# Replacements in a minibinder against a bacterial DUF1330 domain-containing protein

The target was a DUF1330 domain-containing protein from bacteria.

Target sequence: MLNLLKWKPGGEASYRRYLAAVAPLVERVGGRVRFSGRPAELLIGEEEWDLMLVVEYPTRGALLEMIGSAAYREIEHLRHQALERSVLYAVDPLEL

Starting minibinder: MPRLERGMEEMMRRLMRALGAFVEEKGLENVTEQDLENFRAFAMMAIHDFFQNEASDLPPAAVEDAKRKVLERLDRELAAVLREAERAR

The predicted pose of the binder on its target:
Amino acid sequence: MLNLLKWKPGGEASYRRYLAAVAPLVERVGGRVRFSGRPAELLIGEEEWDLMLVVEYPTRGALLEMIGSAAYREIEHLRHQALERSVLYAVDPLEL
Amino acid sequence: MPRLERGMEEMMRRLMRALGAFVEEKGLENVTEQDLENFRAFAMMAIHDFFQNEASDLPPAAVEDAKRKVLERLDRELAAVLREAERAR
């Protein structure tokens, strides 16, 4: 899963709390972080983002199971409070 | 409200594509009611994001009516997938 994220004012702190809280839930469904990076300069294009995050899940169902869990419901507000905009892509591997 | 309706339609198309991709990956015969409840929870996140960003300036009653229509449509689509999964077993 590819995440592109843009903070509300002060939202980075809330999102970091979310990341700490969600990490054990991600691990429980077999997920792992493959990449995290702060976009530096926008060289081409129009959209600015504050974080790029790639989280690998075994299946689409693993992500859905996590989001549907009671544990996730308890912490979802931390994500909602943090973000002005977000994009989420399911990404299939492509060998080049 | 034509802009709101176009945005709602685009969101629903993306949700139905995501549902279709999940069903294809899992196999229709293996899709359970719990799977669709999990998808519904994901869809609720996308719906919340849409109305927060696209409808923040609309009357609360208009927003609630639009949300209700979207949820009713989503629930019909999920029920249809569940019926098809049950027939595939």
């Amino acid at each position: 899963m590819l995440n592109l994220l843009k903070w509300k004012p002060g939202g980075e702190a809330s999102y970091r709390r979310y990341l700490a809280a969600v990490a054990p839930l991600v691990e429980r469904v077999g997920g792992r972080v493959r990449f995290s990076g702060r976009p530096a300069e926008l060289l081409i294009g129009e959209e600015e983002w504050d974080l790029m995050l790639v989280v690998e899940y075994p299946t689409r169902g693993a992500l859905l199971e996590m989001i549907g869990s009671a544990a996730y419901r308890e912490i979802e507000h931390l994500r909602h409070q943090a973000l002005e905009r977000s994009v989420l892509y399911a990404v299939d591997p492509l060998e080049l | 409200m034509p802009r709101l309706e176009r945005g709602m339609e685009e969101m629903m198309r993306r949700l139905m594509r995501a549902l279709g991709a999940f069903v294809e990956e899992k196999g229709l015969e293996n899709v359970t009611e719990q799977d669709l409840e999990n998808f519904r929870a994901f869809a609720m996140m996308a719906i919340h994001d849409f109305f927060q960003n696209e409808a923040s300036d609309l009357p609360p009653a208009a927003v609630e009516d639009a949300k209700r229509k979207v949820l009713e449509r989503l629930d019909r689509e999920l029920a249809a997938v569940l019926r098809e999964a049950e027939r595939a077993r």

All structures and binding changes here were predicted by a computational model, and none was measured.

## Step 1: Leu58Met

The predicted verdict on Leu58Met was inconsequential. Position 58 sat in a binder loop, where neither leucine nor methionine made lasting contact with the target. Elsewhere, binder Gln52 lost its hydrogen bond to target His80 at no apparent cost. The starting design remained the running best.

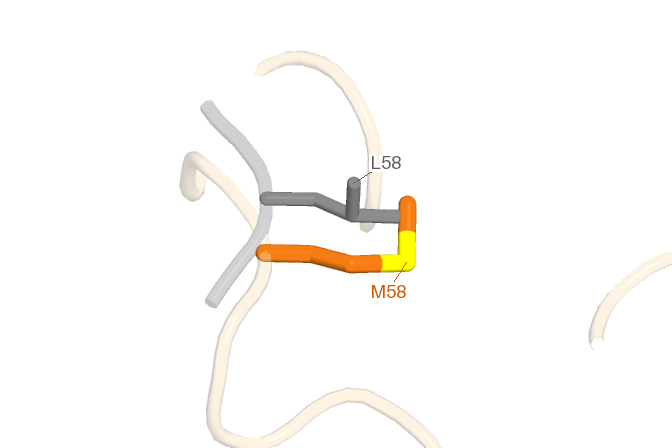
Leu58Met, with the old side chain gray and the new one orange; target residues, blue in close-ups, are too distant to appear here. In every panel, a dashed line is a polar contact in that particular model; the text counts only contacts that most of the models share.

## Step 2: Phe39Leu

With Phe39Leu, predicted engagement with the target intensified. Both side chains, on the binder's second helix, rested against target Leu64, so the differences lay elsewhere. Binder Phe42 reached target Leu88, and binder Asp49 gained a salt bridge to target Arg79 and a hydrogen bond to target Ser86. Meanwhile, binder Phe22 left target Arg60, and binder Met45 left target Tyr72 and Glu76.

The smaller leucine may have let the helix settle differently in this design. The variant became the running best.

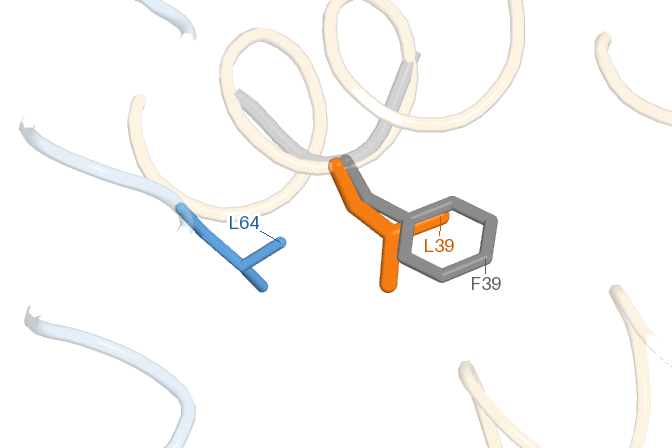
Phe39Leu beside target Leu64.

## Step 3: Phe42Tyr/Asn53Leu

Against the running best, Phe42Tyr/Asn53Leu lost on predicted affinity. On the binder's second helix, Tyr42 kept target Leu64 and Ile67 but gave up Leu88. Binder Leu53 still lay against target Arg85 but lacked asparagine's hydrogen bond to the backbone of target Ser86.

A hydroxyl in a hydrophobic patch could have hurt, as could the missing amide. Renewed contacts from binder Met45 to target Tyr72 and binder Gln52 to target His80 did not compensate, and the pair was dropped.

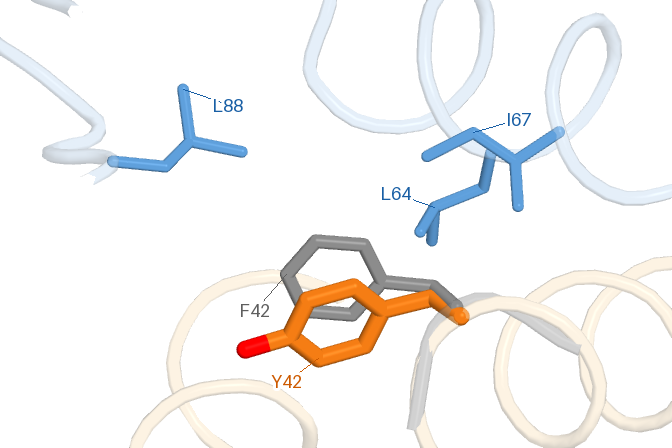
Phe42Tyr with target Leu64, Ile67 and Leu88.

## Step 4: Lys69Arg

Lys69Arg was predicted to leave the binder holding the target less tightly. Neither side chain, on the binder's third helix, had a stable partner on the target. Binder Phe22 even regained target Arg60, and binder Met45 regained target Tyr72. The contacts did not explain the loss, and lysine stayed.

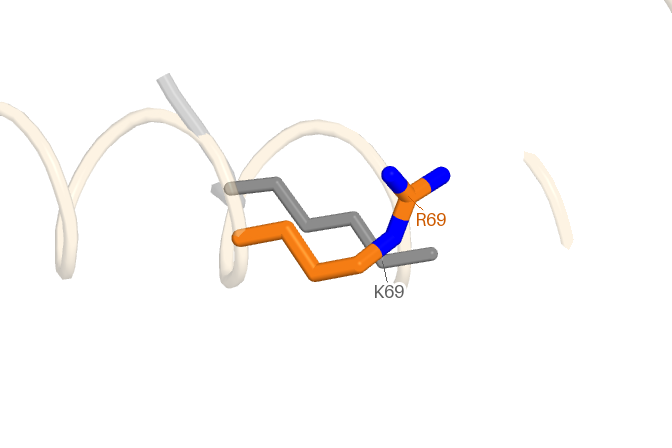
Lys69Arg, with no target residue near enough to draw.

## Step 5: Phe22Thr/Asn53Tyr

For Phe22Thr/Asn53Tyr, the computed verdict was strongly detrimental. On the binder's first helix, Phe22 had covered target Gly61 and Leu64, whereas threonine only grazed Leu64. Binder Glu25 traded its salt bridge with target Arg60 for a hydrogen bond to the backbone of target Gly61.

Binder Tyr53 lay against target Arg85 and hydrogen-bonded to it, but the bond to the backbone of target Ser86 disappeared, as it had with leucine. That shared loss suggested a role for the short asparagine amide, though neither step isolated it. Neither replacement was kept.

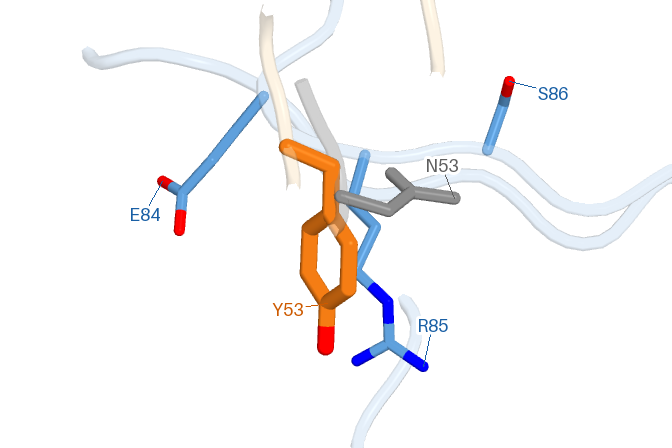
Asn53Tyr with target Glu84, Arg85 and Ser86.

## Step 6: Met1Ser/Ala46Leu

The Met1Ser/Ala46Leu variant's modelled engagement with the target grew stronger. Binder position 1 had no persistent target contact before or after. On the second helix, binder Leu46 just brushed target Leu88, which alanine had not reached, and binder Phe42 added target Leu63. Binder Asn38 let go of target Glu65, and binder Met45 of target Ile67.

The larger leucine plausibly filled out the hydrophobic patch, but its effect could not be separated from the serine's. Both replacements joined Phe39Leu in the new running best.

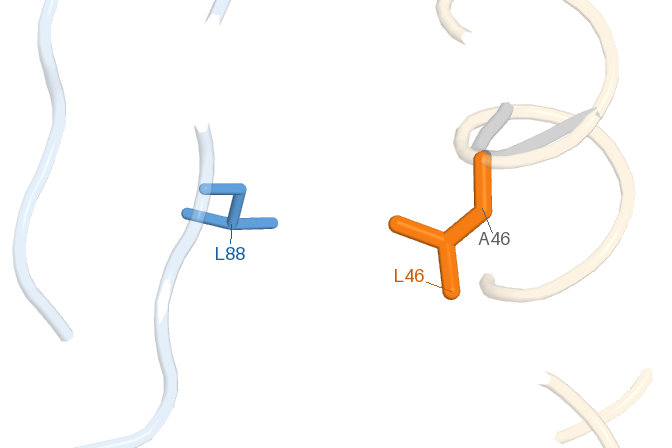
Ala46Leu beside target Leu88.

## Step 7: Leu39Ala/His48Tyr

Leu39Ala/His48Tyr tied with the running best on predicted affinity. Binder Ala39 scarcely reached target Leu64, while binder Tyr48 leaned on target His80 as histidine had. Either both positions were tolerant or the two effects cancelled. The running best stood.

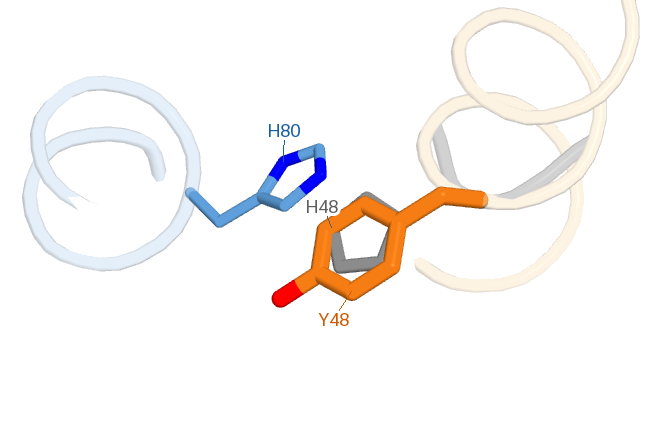
His48Tyr beside target His80.

## Step 8: Leu39Gln/Asp49Arg

Leu39Gln/Asp49Arg was expected to leave the binder attached far less tightly. The variant could not be placed reliably on the target, so its contacts were unknown. Binder Asp49 had paired with target Arg79 and hydrogen-bonded to target Ser86, and an arginine there would bring like charges together. Binder Gln39 would set a polar amide against target Leu64. Either could have done the damage, and both were discarded.

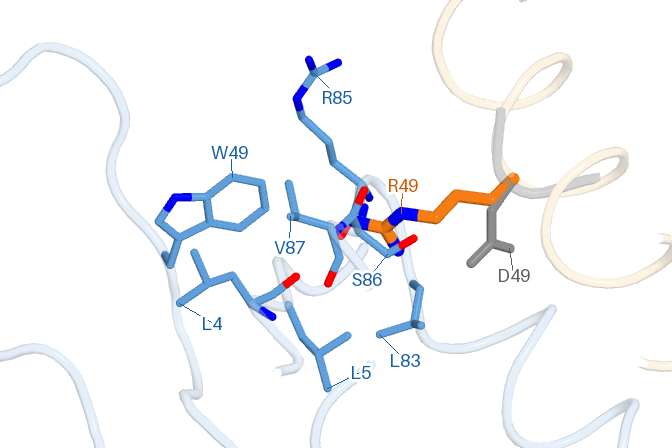
Asp49Arg, laid onto the earlier design's pose, with target residues including Leu83, Arg85, Ser86 and Val87.

## Step 9: Leu39Phe

The computed effect of Leu39Phe was negligible. The restored phenylalanine met target Leu64 just as leucine did. Leucine's advantage from step 2 therefore did not reappear, perhaps because it depended on the surrounding sequence, which now included Met1Ser/Ala46Leu. Leucine was retained.

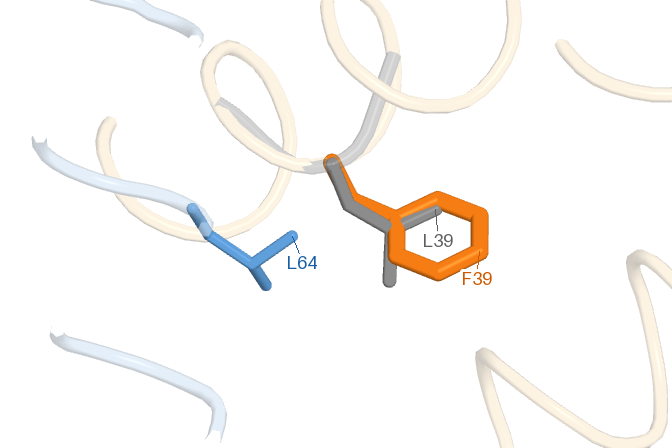
Leu39Phe beside target Leu64.

## Step 10: Glu25Asp/Met45Ser

Predicted engagement faded with Glu25Asp/Met45Ser. On the binder's first helix, the shorter Asp25 kept the salt bridge to target Arg60 but lost the hydrogen bond to that residue's backbone and the contact with target Thr59. On the second helix, binder Met45 had lain along target Arg79, whereas serine hydrogen-bonded to target Glu76.

Binder Ala21 also parted from target Arg60, binder Phe22 from target Gly61, and binder Gln52 from the backbone of target Glu84. Shorter reach at either replaced position may have been responsible, and the pair was set aside.

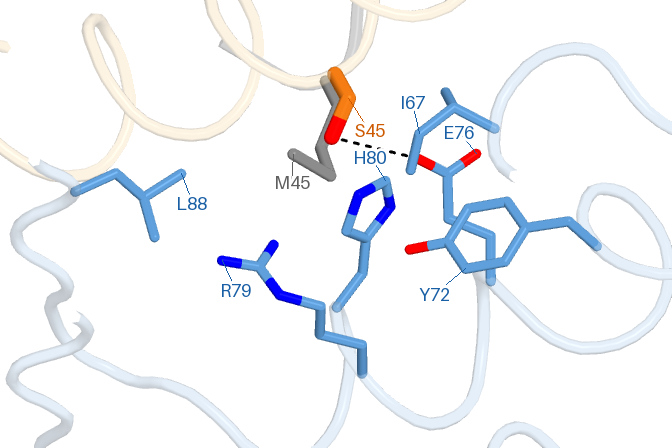
Met45Ser with target residues including Tyr72, Glu76, Arg79 and His80.

## Step 11: Glu54Gln

Against the running best, Glu54Gln came out level on computed affinity. Glu54, on the binder's second helix, had only skimmed target Arg85, and glutamine made no lasting contact. That peripheral charge apparently contributed little, and the replacement was not adopted.

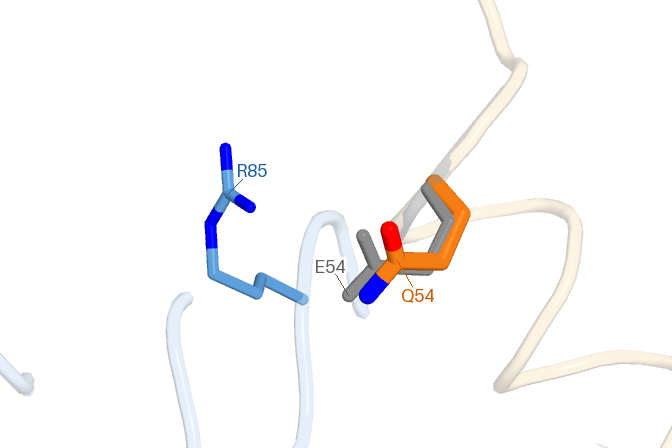
Glu54Gln near target Arg85.

## Step 12: Pro2Ala/Leu39Phe

In the prediction, Pro2Ala/Leu39Phe left the binder holding on about as tightly. Position 2, at the start of the binder's first helix, stayed clear of the interface. Binder Phe39 again met target Leu64, and binder Phe42 picked up target Met1 without evident benefit. This echoed step 9, and nothing was carried forward.

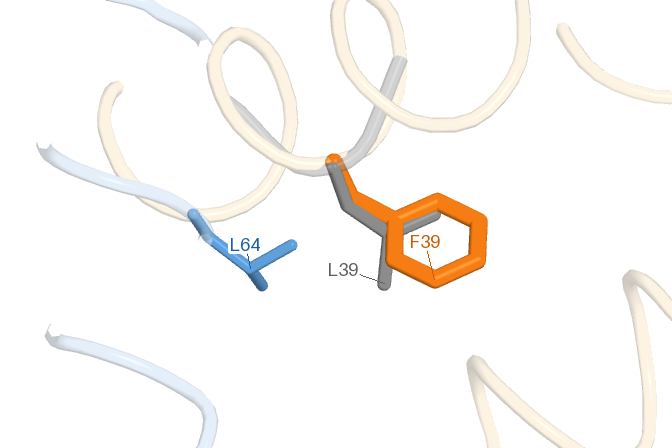
Leu39Phe with target Leu64.

## Step 13: Glu25Tyr

The predicted verdict on Glu25Tyr was severely detrimental. Tyrosine still lay against target Arg60, but the salt bridge, the backbone hydrogen bond and the contact with target Thr59 were gone. Binder Ala21 and Phe22 also lost target Arg60 and Gly61, respectively, although binder Phe42 gained target Met1.

This single replacement showed that position 25 mattered. A bulky neutral ring presumably could not reproduce the polar contacts of a flexible carboxylate, and glutamate stayed.

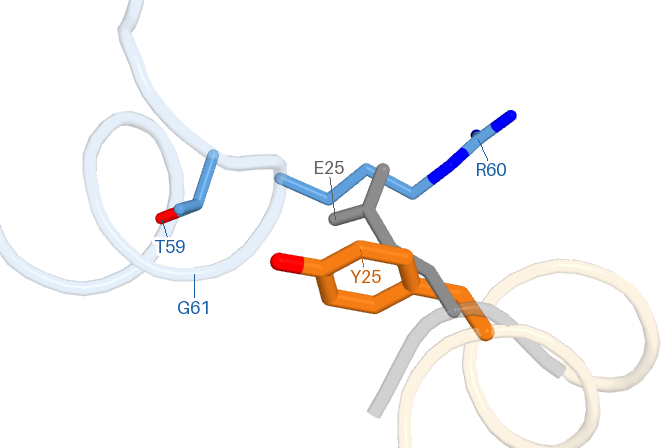
Glu25Tyr with target Thr59, Arg60 and Gly61.

## Step 14: Phe42Arg

The Phe42Arg variant's expected engagement fell sharply. No trustworthy bound arrangement emerged, so only the old contacts offered a clue. Binder Phe42 had nestled among target Leu63, Leu64, Ile67 and Leu88, and burying a charge among those hydrophobic side chains would probably be costly. The replacement was rejected.

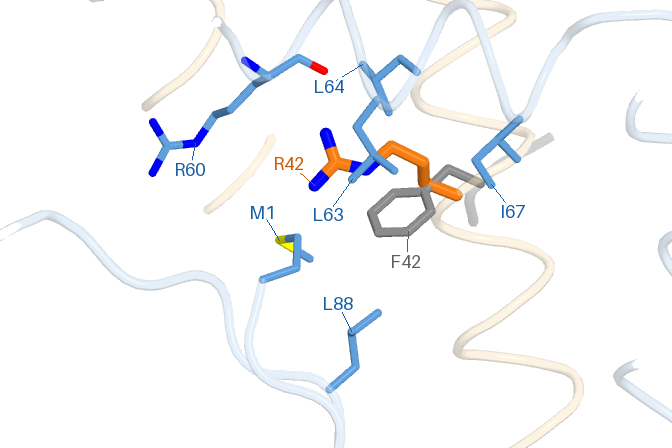
Phe42Arg, laid onto the earlier design's pose, with target residues including Leu63, Leu64, Ile67 and Leu88.

## Step 15: Phe22Met/Ala41Val

Phe22Met/Ala41Val trailed the running best on modelled affinity. Binder Met22 kept target Leu64 but lost Arg60 and Gly61. On the second helix, binder Val41 kept target Ile67 and added Gly68. Binder Glu25 again exchanged its salt bridge for a hydrogen bond to the backbone of target Gly61.

The branched valine may have crowded a close approach or suited the helix less well than alanine, but it was not tested alone. The pair was dropped.

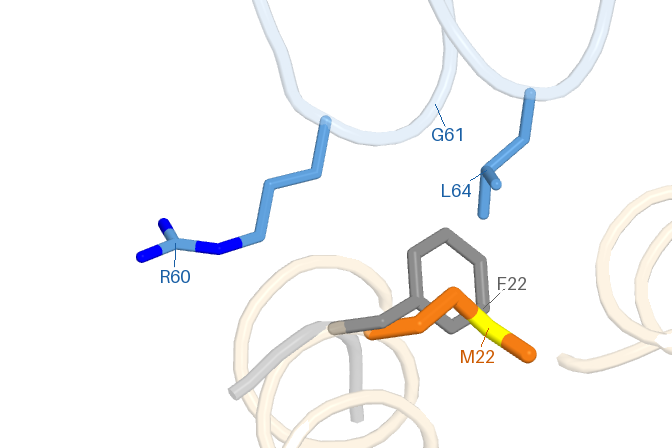
Phe22Met with target Arg60, Gly61 and Leu64.

## Step 16: Phe22Ser

Phe22Ser was predicted to leave binding about as tight as before. Serine made only glancing contact with target Arg60 and Leu64, and binder Glu25 made the same exchange as in steps 5 and 15.

The aromatic ring thus seemed dispensable, as did the salt bridge when a backbone hydrogen bond took its place. That cast suspicion on Asn53Tyr and Ala41Val in those earlier losses, without proving either responsible. The running best was unchanged.

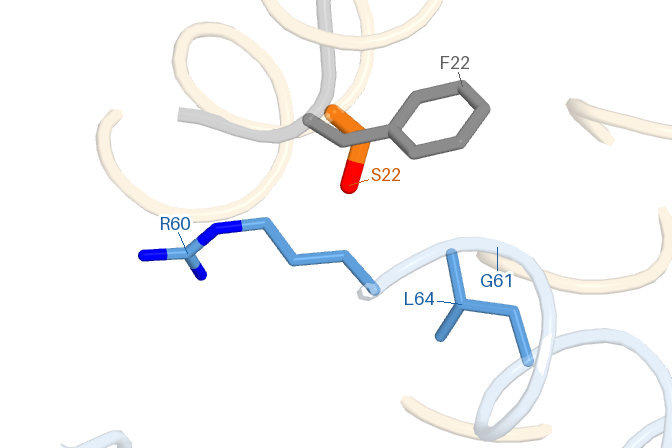
Phe22Ser with target Arg60, Gly61 and Leu64.

## Step 17: Ala21Glu

Ala21Glu was computed to be inconsequential. On the binder's first helix, glutamate rested against target Arg60 as alanine had, without forming a salt bridge, and binder Phe42 gained target Met1. Merely placing an opposite charge nearby was apparently not enough, and alanine stayed.

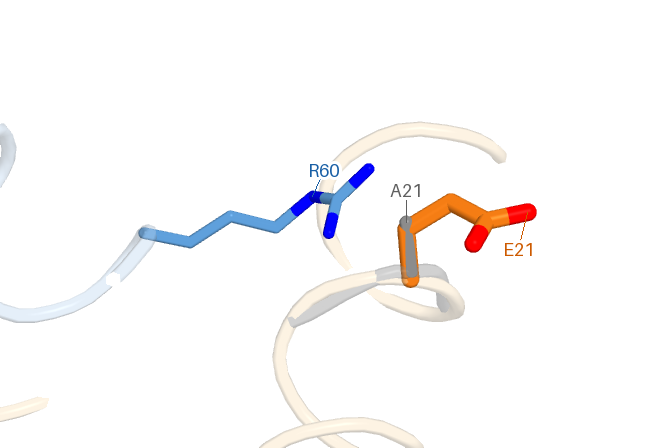
Ala21Glu beside target Arg60.

## Step 18: Phe42Val

With Phe42Val, predicted engagement weakened. Valine held on to target Leu64 and Ile67 but fell short of Leu63 and Leu88. The loss was milder than with arginine, suggesting that this site needed both hydrophobic character and enough size to span the patch. Phenylalanine was kept.

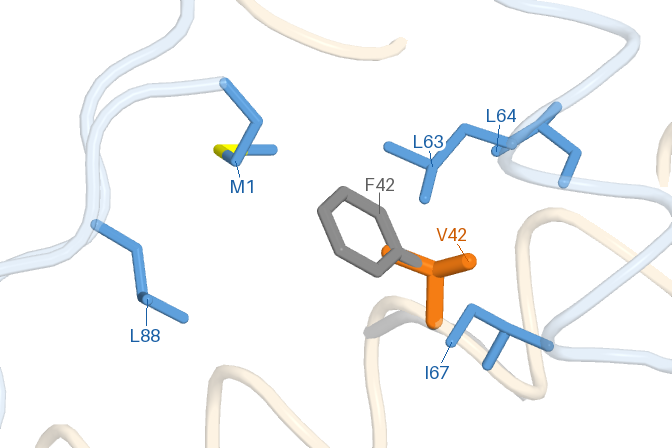
Phe42Val with target Met1, Leu63, Leu64, Ile67 and Leu88.

## Step 19: Glu25His

Against the running best, Glu25His lost on predicted affinity. Histidine hydrogen-bonded to target Arg60 but lacked glutamate's salt bridge, its backbone bond and its packing against target Thr59 and Arg60. Binder Ala21, Phe22 and Gln52 shed the same contacts as in step 10, while binder Phe42 gained target Met1. The remaining polar link may explain why histidine cost less than tyrosine. It was not adopted.

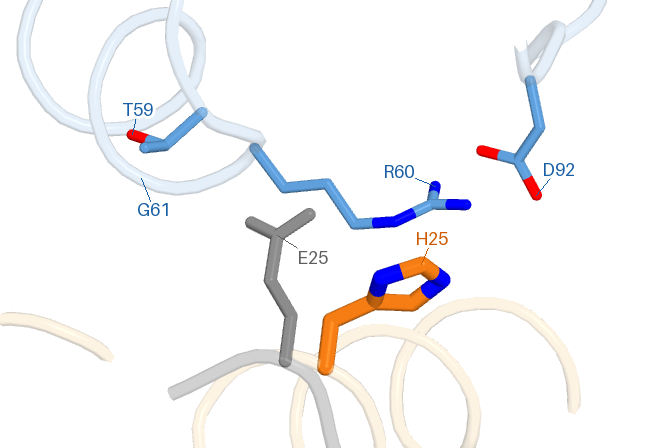
Glu25His with target Thr59, Arg60, Gly61 and Asp92.

## The final design: Met1Ser/Phe39Leu/Ala46Leu

The overall best was the design from step 6. It was predicted to bind far better than the start, and its interface was modelled with confidence.

Final sequence: SPRLERGMEEMMRRLMRALGAFVEEKGLENVTEQDLENLRAFAMMLIHDFFQNEASDLPPAAVEDAKRKVLERLDRELAAVLREAERAR

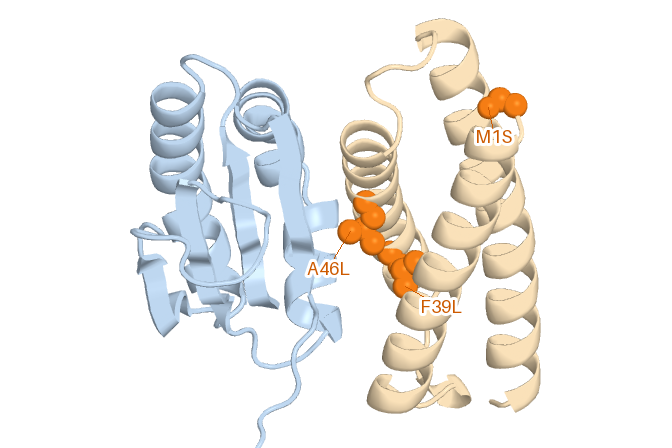
The whole final complex, with the target pale blue, the binder pale orange and the side chains that differ from the start as orange spheres.

## What this target wants from a binder

The predictions favored a large, nonpolar ring at binder position 42, spanning target Leu63, Leu64, Ile67 and Leu88. Around it, the best binder had alanine at 41, leucine at 46 (introduced together with Ser1) and leucine at 39, where phenylalanine eventually did as well.

They also favored polar anchors on either side. Binder Glu25 reached target Thr59 and the backbone of Arg60, contacts that every replacement there lost. Binder Asp49 paired with target Arg79, while binder Gln52 and Asn53 bonded to the target backbone at Leu83, Glu84 and Ser86. Support for Asp49 and Asn53 came from paired replacements only, and Gln52 was never varied.

The predictions argued against a charged or small side chain at binder position 42 and against giving up glutamate at 25. More tentatively, they disfavored a positive charge at 49 and a bulky substitute for asparagine at 53. Single replacements at binder positions 21, 22, 54 and 58 made little predicted difference.